# Side-chain edits in a minibinder against a Luteococcus GCN5-related N-acetyltransferase

The surface that the binder covered on its target, a GCN5-related N-acetyltransferase from Luteococcus, was largely helical, with aliphatic and tryptophan side chains lying among polar and acidic ones. The binder was a helical protein of 75 residues.

Target sequence: MMLRTPRLLIRSLLASDQQALHDLNSHDEVQHFLRSAIPSEEEDAASLHRQLAANRLHHDLGHVVAVPAEDPSAPLVGWFHLRPGPDGDIFNPELGWRLHPSVWGQGLATEACRALLEHAFTTVQASSVTAETLAANLASRRVMARLGMAETGMRDWTSPDPVPGREQGVVQARIGLRTWLDTHEDVRSALHELQAWALKERDKSALETLRTLGMDLARIETDGVRASQDLVAELARARGIRW

Starting binder: MKETKEEKRERLMESFKEIIRELIRKGELDPMILLPLFLSYIKQARGIAGGMPAEEAIERLREYVRSGAFLARLR

A model of the two together, with the target as the first chain:
């Protein structure tokens, strides 16, 4: 996984990131809503090992780091995940982030997470993305709101770790594919262009089909999907289109 | 020499229209074909680097749609 934003290069986690991740995790303000104590080097090494192993299972999901786009050799400034949801659900992944305190207050969490959401919906073709944070973590909740995520529920903090604010519980948030499509001007403009084109072609079935894409696909039966997807792939190859 | 972002978007849109025309000629046009294709168009038009080859991405989507979870979550 490699994503570029105006200020960031987001890349897959590497074993060589161990020290930089431990340095990031060694800030009290980074840990404030995550755990009560700074993790040891051994704890961070063990976590990194598990994350690298998990990343080998899914090319387009897992843990990633952000480095400055202008100097990718510079120390990482953030650690992110877009990982499979409960029971290994790769089409409803979970989003999470940590930034180095030196880059807080610059909109970088939102910038990186927007790129990760775009990747989730256009590359993974996920149906939704979820995130969680302590209810007391207002900064993270503002990031979720800026991403267009809706707060969908609360759960109790179940760890014995006495993290500050745990008594207020954990906020759960979600953004679905439809909401993501509806909130982007270029997506709406592309749909409108296709609809106008279908009207010029005087094909009522094409126009109705394109309008359904802009509204809701839930009423569509799946029985023909495999054969149709094979046809789409065959047509794309014959036309030299790479999707 | 290098294609602009708008020129790329226009080329990809025209390619998408040609695929839709072929689906219409074959009587195979439906929303379940168009959604994964449209998402792939958006990815390419935005110039997102990385990811898997298109054939592999389509295969993953087929598995997800076959499971039924894709349509249920769009409601």
């Amino acid at each position: 996984m490699m994503l570029r934003t105006p200020r960031l290069l987001i890349r897959s986690l590497l074993a060589s990131d161990q020290q930089a991740l431990h340095d990031l995790n060694s800030h009290d303000e980074v840990q404030h809503f995550l755990r009560s104590a700074i993790p040891s080097e051994e704890e961070d090494a063990a976590s990194l090992h598990r994350q690298l192993a998990a990343n080998r299972l899914h090319h387009d999901l897992g843990h990633v780091v952000a480095v400055p786009a202008e100097d990718p050799s510079a120390p990482l400034v953030g650690w992110f995940h877009l990982r499979p949801g409960p029971d290994g659900d790769i089409f409803n992944p979970e989003l999470g982030w940590r930034l180095h305190p030196s880059v807080w207050g610059q909109g970088l969490a939102t910038e990186a997470c927007r790129a990760l959401l775009e990747h989730a919906f256009t590359t993974v073709q996920a149906s939704s993305v979820t995130a969680e944070t302590l209810a007391a973590n207002l900064a993270s909740r503002r990031v979720m709101a800026r991403l267009g995520m809706a707060e969908t529920g609360m759960r109790d903090w179940t760890s014995p770790d006495p993290v500050p604010g745990r008594e207020q519980g954990v906020v759960q948030a979600r953004i679905g594919l439809r909401t993501w499509l509806d909130t982007h001007e270029d997506v709406r403009s592309a749909l409108h262009e296709l609809q106008a084109w279908a009207l010029k072609e005087r094909d009522k079935s094409a126009l109705e089909t394109l309008r359904t894409l802009g509204m809701d696909l839930a009423r569509i039966e799946t029985d023909g999907v495999r054969a149709s997807q094979d046809l789409v792939a065959e047509l794309a190859r014959a036309r030299g289109i790479r999707w | 020499m290098k294609e602009t972002k708008e020129e790329k978007r226009e080329r990809l849109m025209e390619s998408f229209k040609e695929i839709i025309r072929e689906l219409i000629r074959k009587g195979e046009l439906d929303p379940m074909i168009l959604l994964p294709l449209f998402l792939s168009y958006i990815k390419q038009a935005r110039g997102i680097a990385g990811g898997m080859p298109a054939e592999e991405a389509i295969e993953r989507l087929r598995e997800y749609v076959r499971s039924g979870a894709f349509l249920a979550r769009l409601r």

All structures and effects on binding were computational predictions, and none was measured. Each variant was compared with the reference, the best design up to that point. Edited positions always belong to the binder.

## Leu74→Arg

Leu74, in helix 4, had no stable contact with the target. Replacing it with arginine left predicted affinity about the same, and the starting design remained the reference. Arginine found no lasting partner either, which may explain the indifference.

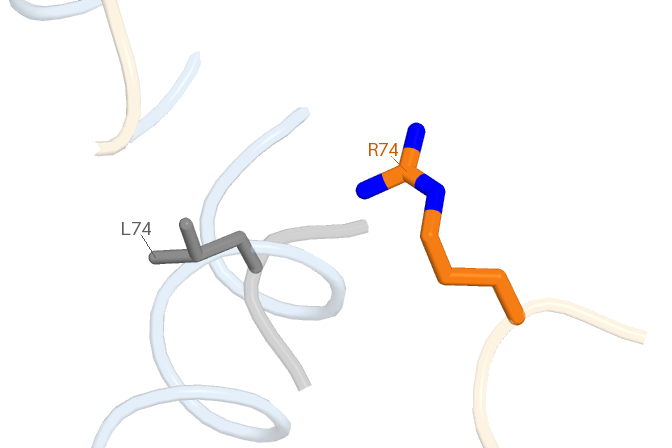
Leu74→Arg, with the old side chain in gray and the new in orange; target residues, otherwise blue, were too distant to draw. Throughout, dashed lines are the polar contacts of just the one model drawn; the text goes by what most predictions agree on, which may be fewer bonds.

## Ile58→Asp

Ile58 of helix 3 also lacked a steady partner on the target. With aspartate there, the modelled interaction was essentially unchanged, and the edit was not kept. Although the binder shifted, the new carboxylate formed no persistent contact.

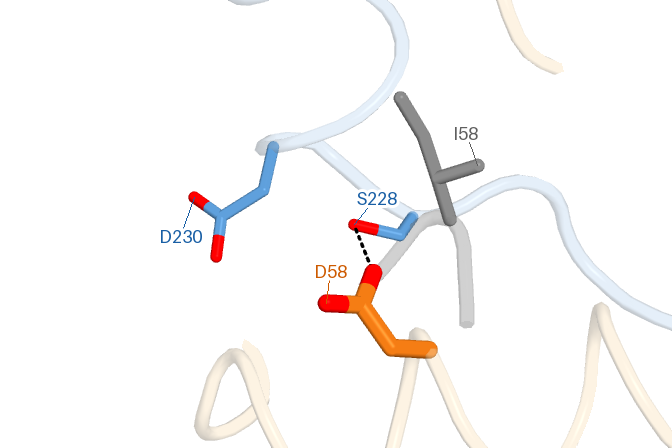
Ile58→Asp, with target Ser228 and Asp230.

## Ser40→Asn

In helix 2, Ser40 hydrogen-bonded to target Gln125 and rested against target Trp243. Asparagine was predicted to improve binding, and this variant became the reference. Asn40 itself only grazed Gln125, but the binder repositioned and its Met32 met target Leu235. The benefit may have come from this new seating and its hydrophobic contact.

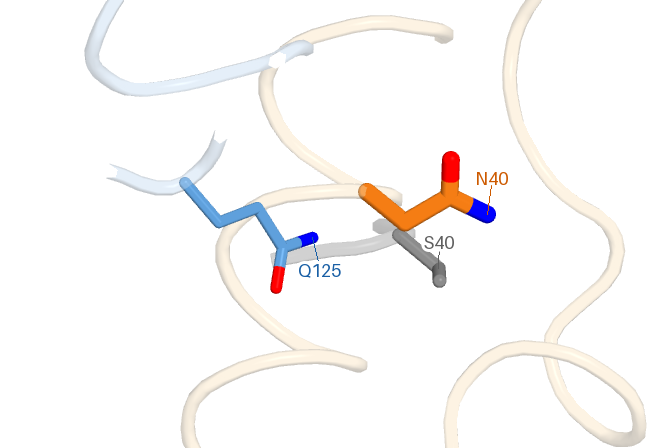
Ser40→Asn beside target Gln125.

## Tyr41→Arg

The neighboring Tyr41 made only glancing contact with target Ala190. Its arginine variant was a far poorer predicted binder and was discarded. No reliable placement on the target emerged. So slight a contact does not explain the loss, though the aromatic ring may have supported the binder's own packing.

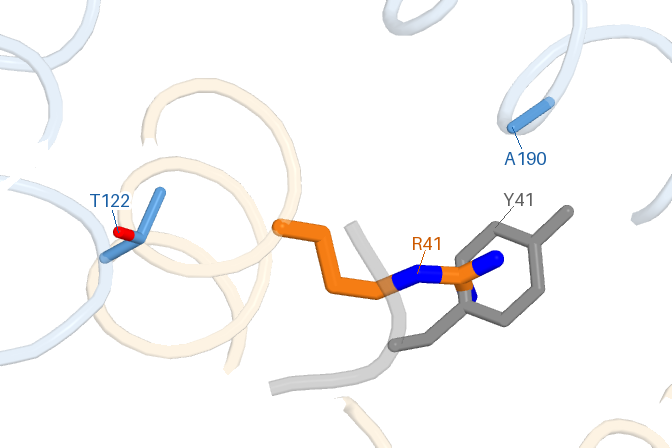
Tyr41→Arg overlaid on the reference complex, with target Thr122 and Ala190.

## Val65→Ala

Val65, in helix 3, brushed target Trp243. Shortening it to alanine was neither favored nor disfavored by the calculation, so the reference stood. The binder shifted and Ala65 held no steady contact, suggesting that the valine's light touch had contributed little.

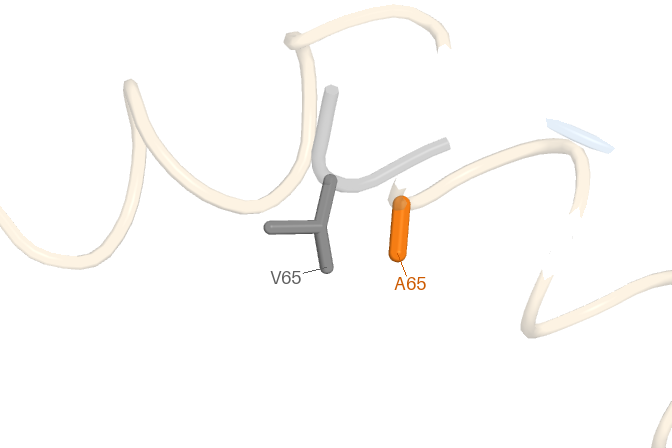
Val65→Ala, with no target residue near enough to draw.

## Leu39→Ala

Leu39 of helix 2 lay against target Gln125 and Leu177. Predicted affinity was much lower with alanine, and leucine was retained. The variant had no well-defined bound position. A lone methyl group probably could not fill the space that leucine had occupied.

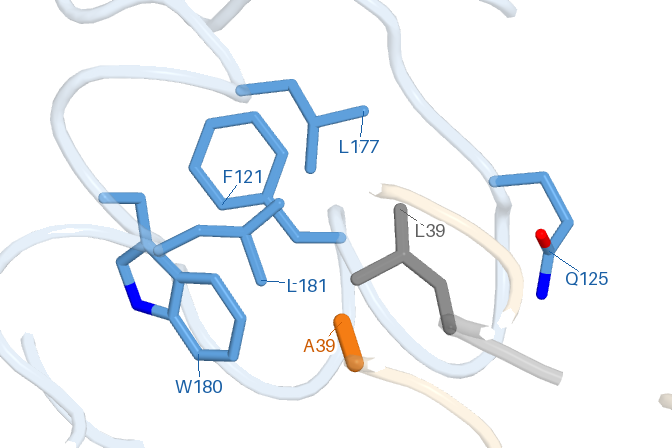
Leu39→Ala among target Phe121, Gln125, Leu177, Trp180 and Leu181.

## Leu71→Tyr

Leu71, in helix 4, leaned on target Trp243. Tyrosine gave a comparable predicted binder and was not carried forward. In a shifted complex, its ring met target Val232 and Ala236, apparently trading one hydrophobic contact for others of similar worth.

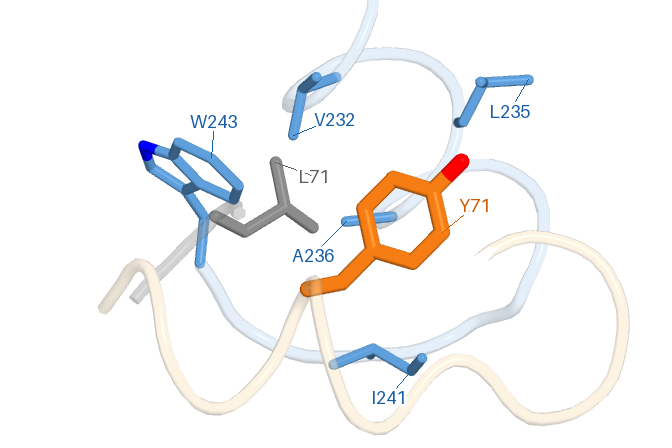
Leu71→Tyr, with target Val232, Leu235, Ala236, Ile241 and Trp243.

## Leu39→Ser

This edit put serine in place of Leu39, the helix 2 partner of target Gln125 and Leu177. The modelled interaction became far weaker, and the reference was unchanged. As with alanine, the binder could not be placed with confidence. That small residues fared badly whether polar or nonpolar pointed to a need for hydrophobic bulk.

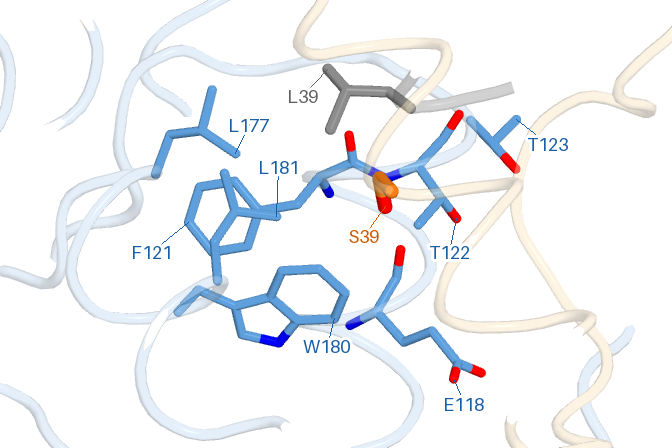
Leu39→Ser overlaid on the reference complex, with target residues including Phe121, Thr122 and Leu177.

## Glu3→Leu

Glu3, in the binder's N-terminal loop, had no steady target contact. Changing it to leucine made predicted affinity much higher, and the edit joined Asn40 in the reference. The leucine did not engage the target either. Elsewhere, binder Tyr64 gained a hydrogen bond to target Gln125, and binder Arg73 gained one to that residue's backbone. Binder Glu14 no longer sat near the like-charged target Glu193, while binder Leu35 and Ile48 lost contact with target Leu217 and Glu118, respectively. The new bonds and reduced repulsion may have helped, but the contacts do not show how the edit produced them.

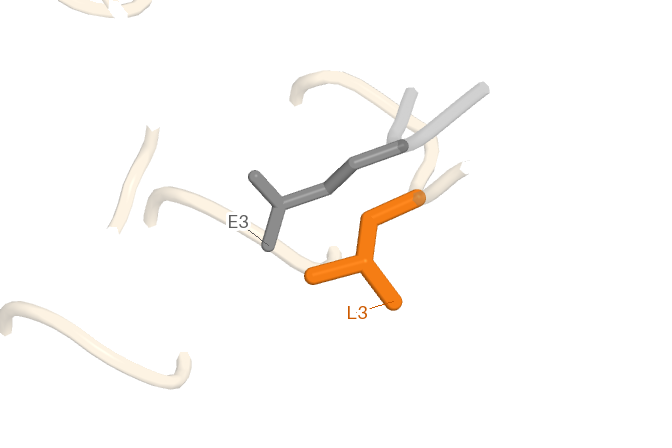
Glu3→Leu, with no target residue within drawing range.

## Arg46→Tyr

Arg46 of helix 2 formed salt bridges with target Glu118 and Asp186, and lay against Glu118, Trp180 and His184 on the same surface. Tyrosine was strongly disfavored by the calculation and was dropped. No dependable bound arrangement was found. A neutral ring can pack but cannot form salt bridges, so the missing positive charge was a likely cause.

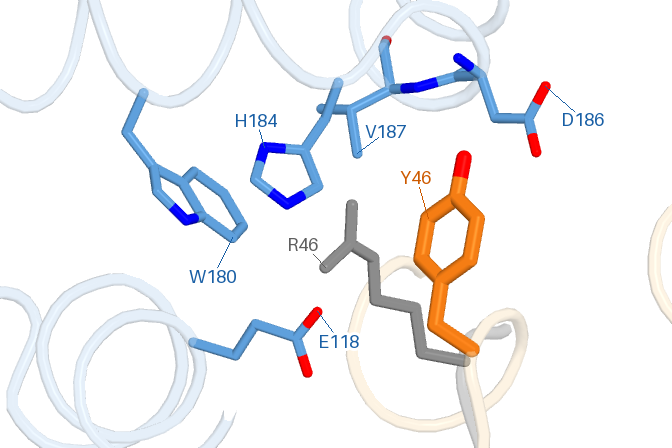
Arg46→Tyr, with target Glu118, Trp180, His184, Asp186 and Val187.

## Lys43→Glu

One helical turn away, Lys43 touched target Thr122 and hydrogen-bonded to target Thr123. Glutamate was predicted to impair binding severely, so lysine stayed. Glu43 scarcely reached either threonine. Binder Lys17 also lost its salt bridge to target Glu193, and binder Leu39 its contact with target Leu177. The shorter side chain, possibly repelled by nearby target Glu118, seemed to loosen the wider interface.

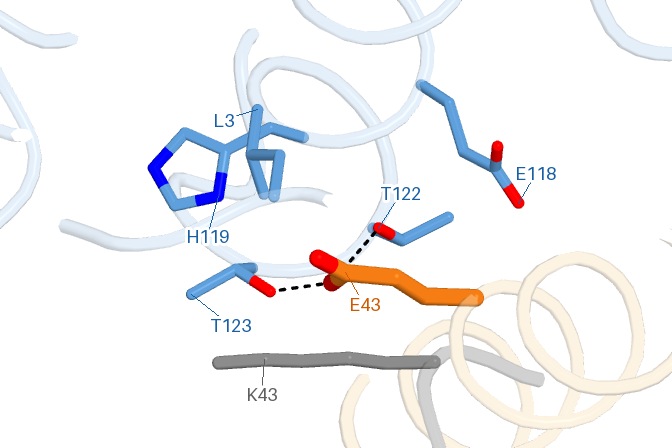
Lys43→Glu, with target residues including Glu118, Thr122 and Thr123.

## Phe16→Arg

Phe16, in helix 1, sat against target Leu194. The arginine variant had much lower predicted affinity and was set aside. Its position on the target was uncertain. Burying a charge against leucine is costly, which plausibly accounted for the result.

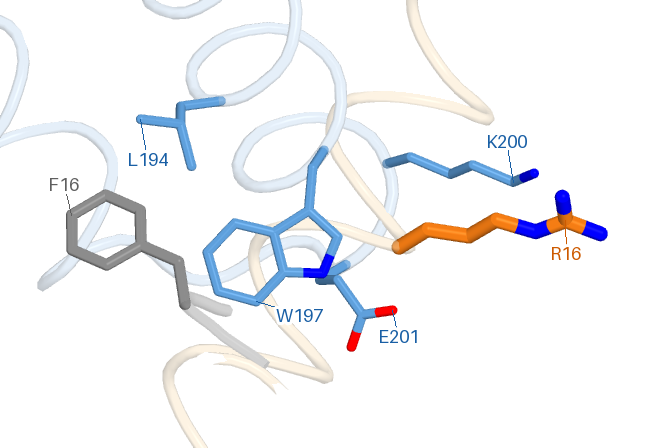
Phe16→Arg overlaid on the reference complex, with target Leu194, Trp197, Lys200 and Glu201.

## Lys17→Met

The adjacent Lys17 formed a salt bridge with target Glu193 while lying along target Trp197. With methionine the modelled interaction got weaker, and the edit was not adopted. Met17 contacted target Leu194, Trp197 and Leu210, and its neighbors rearranged. Binder Met13 and Glu14 replaced Ile20 and Arg21 against Trp197, Met13 left target Ala190, and Arg21 paired with target Asp203. The new packing apparently did not repay the loss of lysine's salt bridge and the original fit.

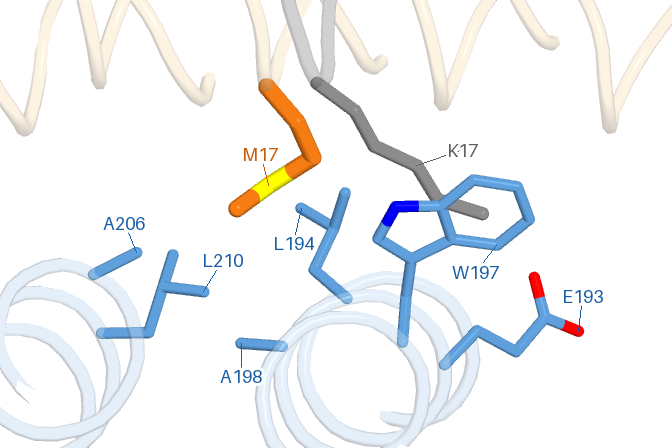
Lys17→Met, with target residues including Glu193, Leu194, Trp197 and Leu210.

## Arg21→Val, Ile24→Arg and Arg75→Phe

Valine replaced Arg21 in helix 1, which had lain on target Trp197 and paired with target Glu201. Arginine replaced nearby Ile24, which had skimmed target Asp203 and Ala206, and phenylalanine replaced the terminal Arg75, which had rested on target Trp243. The result was a better predicted binder, and all three edits entered the reference.

Val21 kept the Trp197 contact, Arg24 formed a salt bridge with Asp203 and touched target Ser205, and Phe75 met target Val232 as well as Trp243. Binder Glu28 and Pro31 gained contacts with target Leu235 and Ile220, respectively, and binder Asp30 hydrogen-bonded to target Ser228. Both charge pairing and aromatic packing could have contributed, but no edit was tested alone.

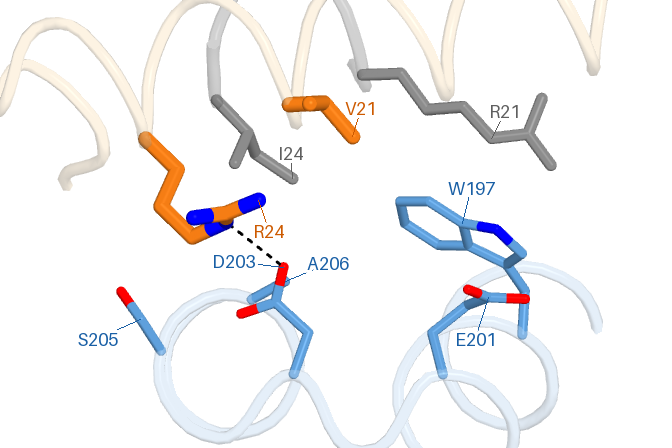
Ile24→Arg and Arg21→Val, with target Trp197, Glu201, Asp203, Ser205 and Ala206.

## Met32→Gln, Leu35→Val and Ser67→Trp

In helix 2, Met32, which contacted target Ile220 and Ser228, became glutamine, and Leu35, which nestled against target Leu177, Leu213 and Leu217, became valine. Ser67 of helix 3, in faint contact with target Arg239, became tryptophan. The calculation strongly disfavored this combination, and none of it was kept.

In the shifted complex, Gln32 merely grazed target Ala227, Ser228 and Leu231, Val35 met target Leu213 and Ile220, and Trp67 lay on target Ile241 and Trp243. The contacts recently gained by binder Glu28, Asp30 and Pro31 disappeared. Reduced hydrophobic packing by helix 2 was one possible cause and displacement by the bulky tryptophan another, and this variant could not separate them.

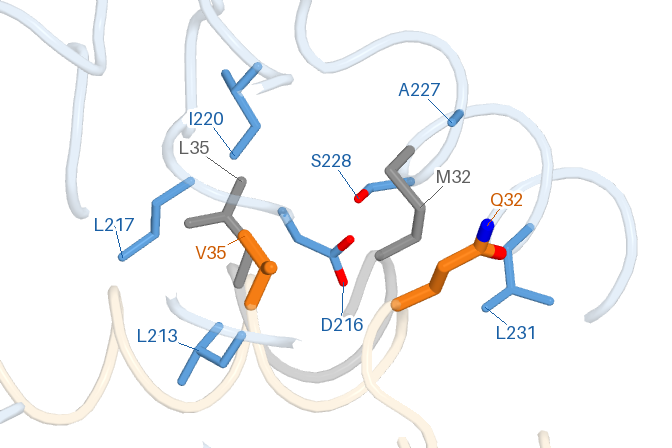
Leu35→Val and Met32→Gln, with target residues including Leu213, Leu217, Ile220 and Ser228.

## Leu29→Ser, Leu39→Glu and Gly68→Glu

Serine replaced Leu29, a loop residue lying against target Ala206 and Thr209. Glutamate replaced both Leu39, still against target Gln125 and Leu177, and the loop residue Gly68, which just reached target Arg239. Predicted affinity was far lower, and the reference was retained. No trustworthy complex was obtained. A charge at position 39 would conflict with the hydrophobic role inferred earlier, although the other edits may have shared responsibility.

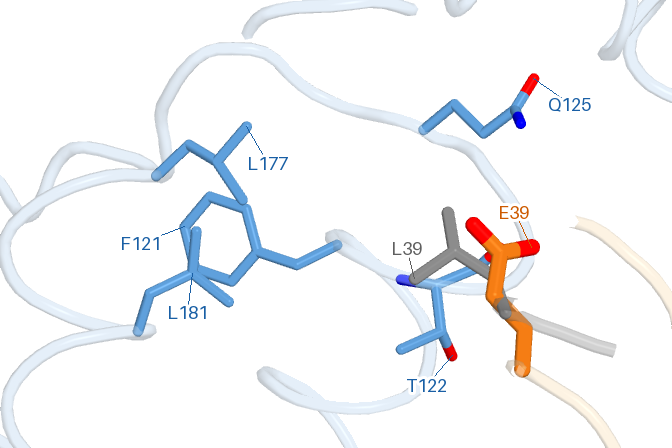
Leu39→Glu, with target Phe121, Thr122, Gln125, Leu177 and Leu181.

## The final design and the target's preferences

The best design combined Glu3→Leu, Arg21→Val, Ile24→Arg, Ser40→Asn and Arg75→Phe. It was a far better predicted binder than the starting design, and its interface was modelled with confidence.

Final binder: MKLTKEEKRERLMESFKEIIVELRRKGELDPMILLPLFLNYIKQARGIAGGMPAEEAIERLREYVRSGAFLARLF

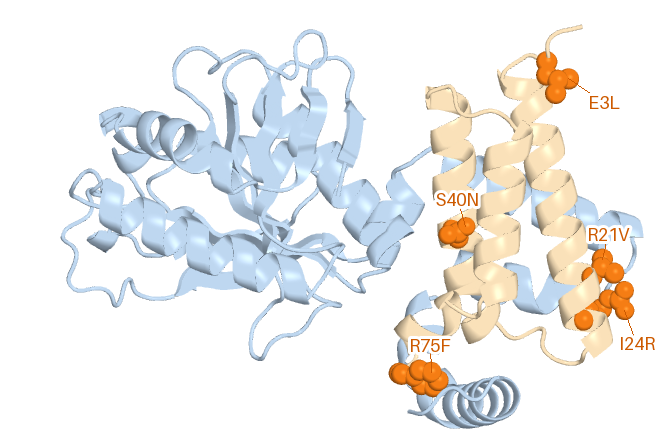
The final complex, with the target in pale blue, the binder in pale orange and side chains that differ from the start as orange spheres.

The predictions favored a hydrophobic face on binder helices 1 and 2, with large nonpolar side chains at position 16, against target Leu194, and position 39, against target Leu177. Binder Met32 and Leu35 extended this face but were edited only in combination, and the roles of Leu34 and Phe38 were inferred from contacts alone. Around it, the predictions favored positive residues: Lys17 for target Glu193, Lys43 for target Thr122 and Thr123, and Arg46 for target Glu118 and Asp186.

Val21, Arg24 and Phe75 were favored as a group, while Asn40 and Leu3 seemed to act indirectly. Binder positions 58, 65, 71 and 74 tolerated the replacements tried. The calculations argued against shrinking Leu39, exchanging aromatic Phe16 or Tyr41 for arginine, and removing or reversing the positive charges at positions 17, 43 and 46.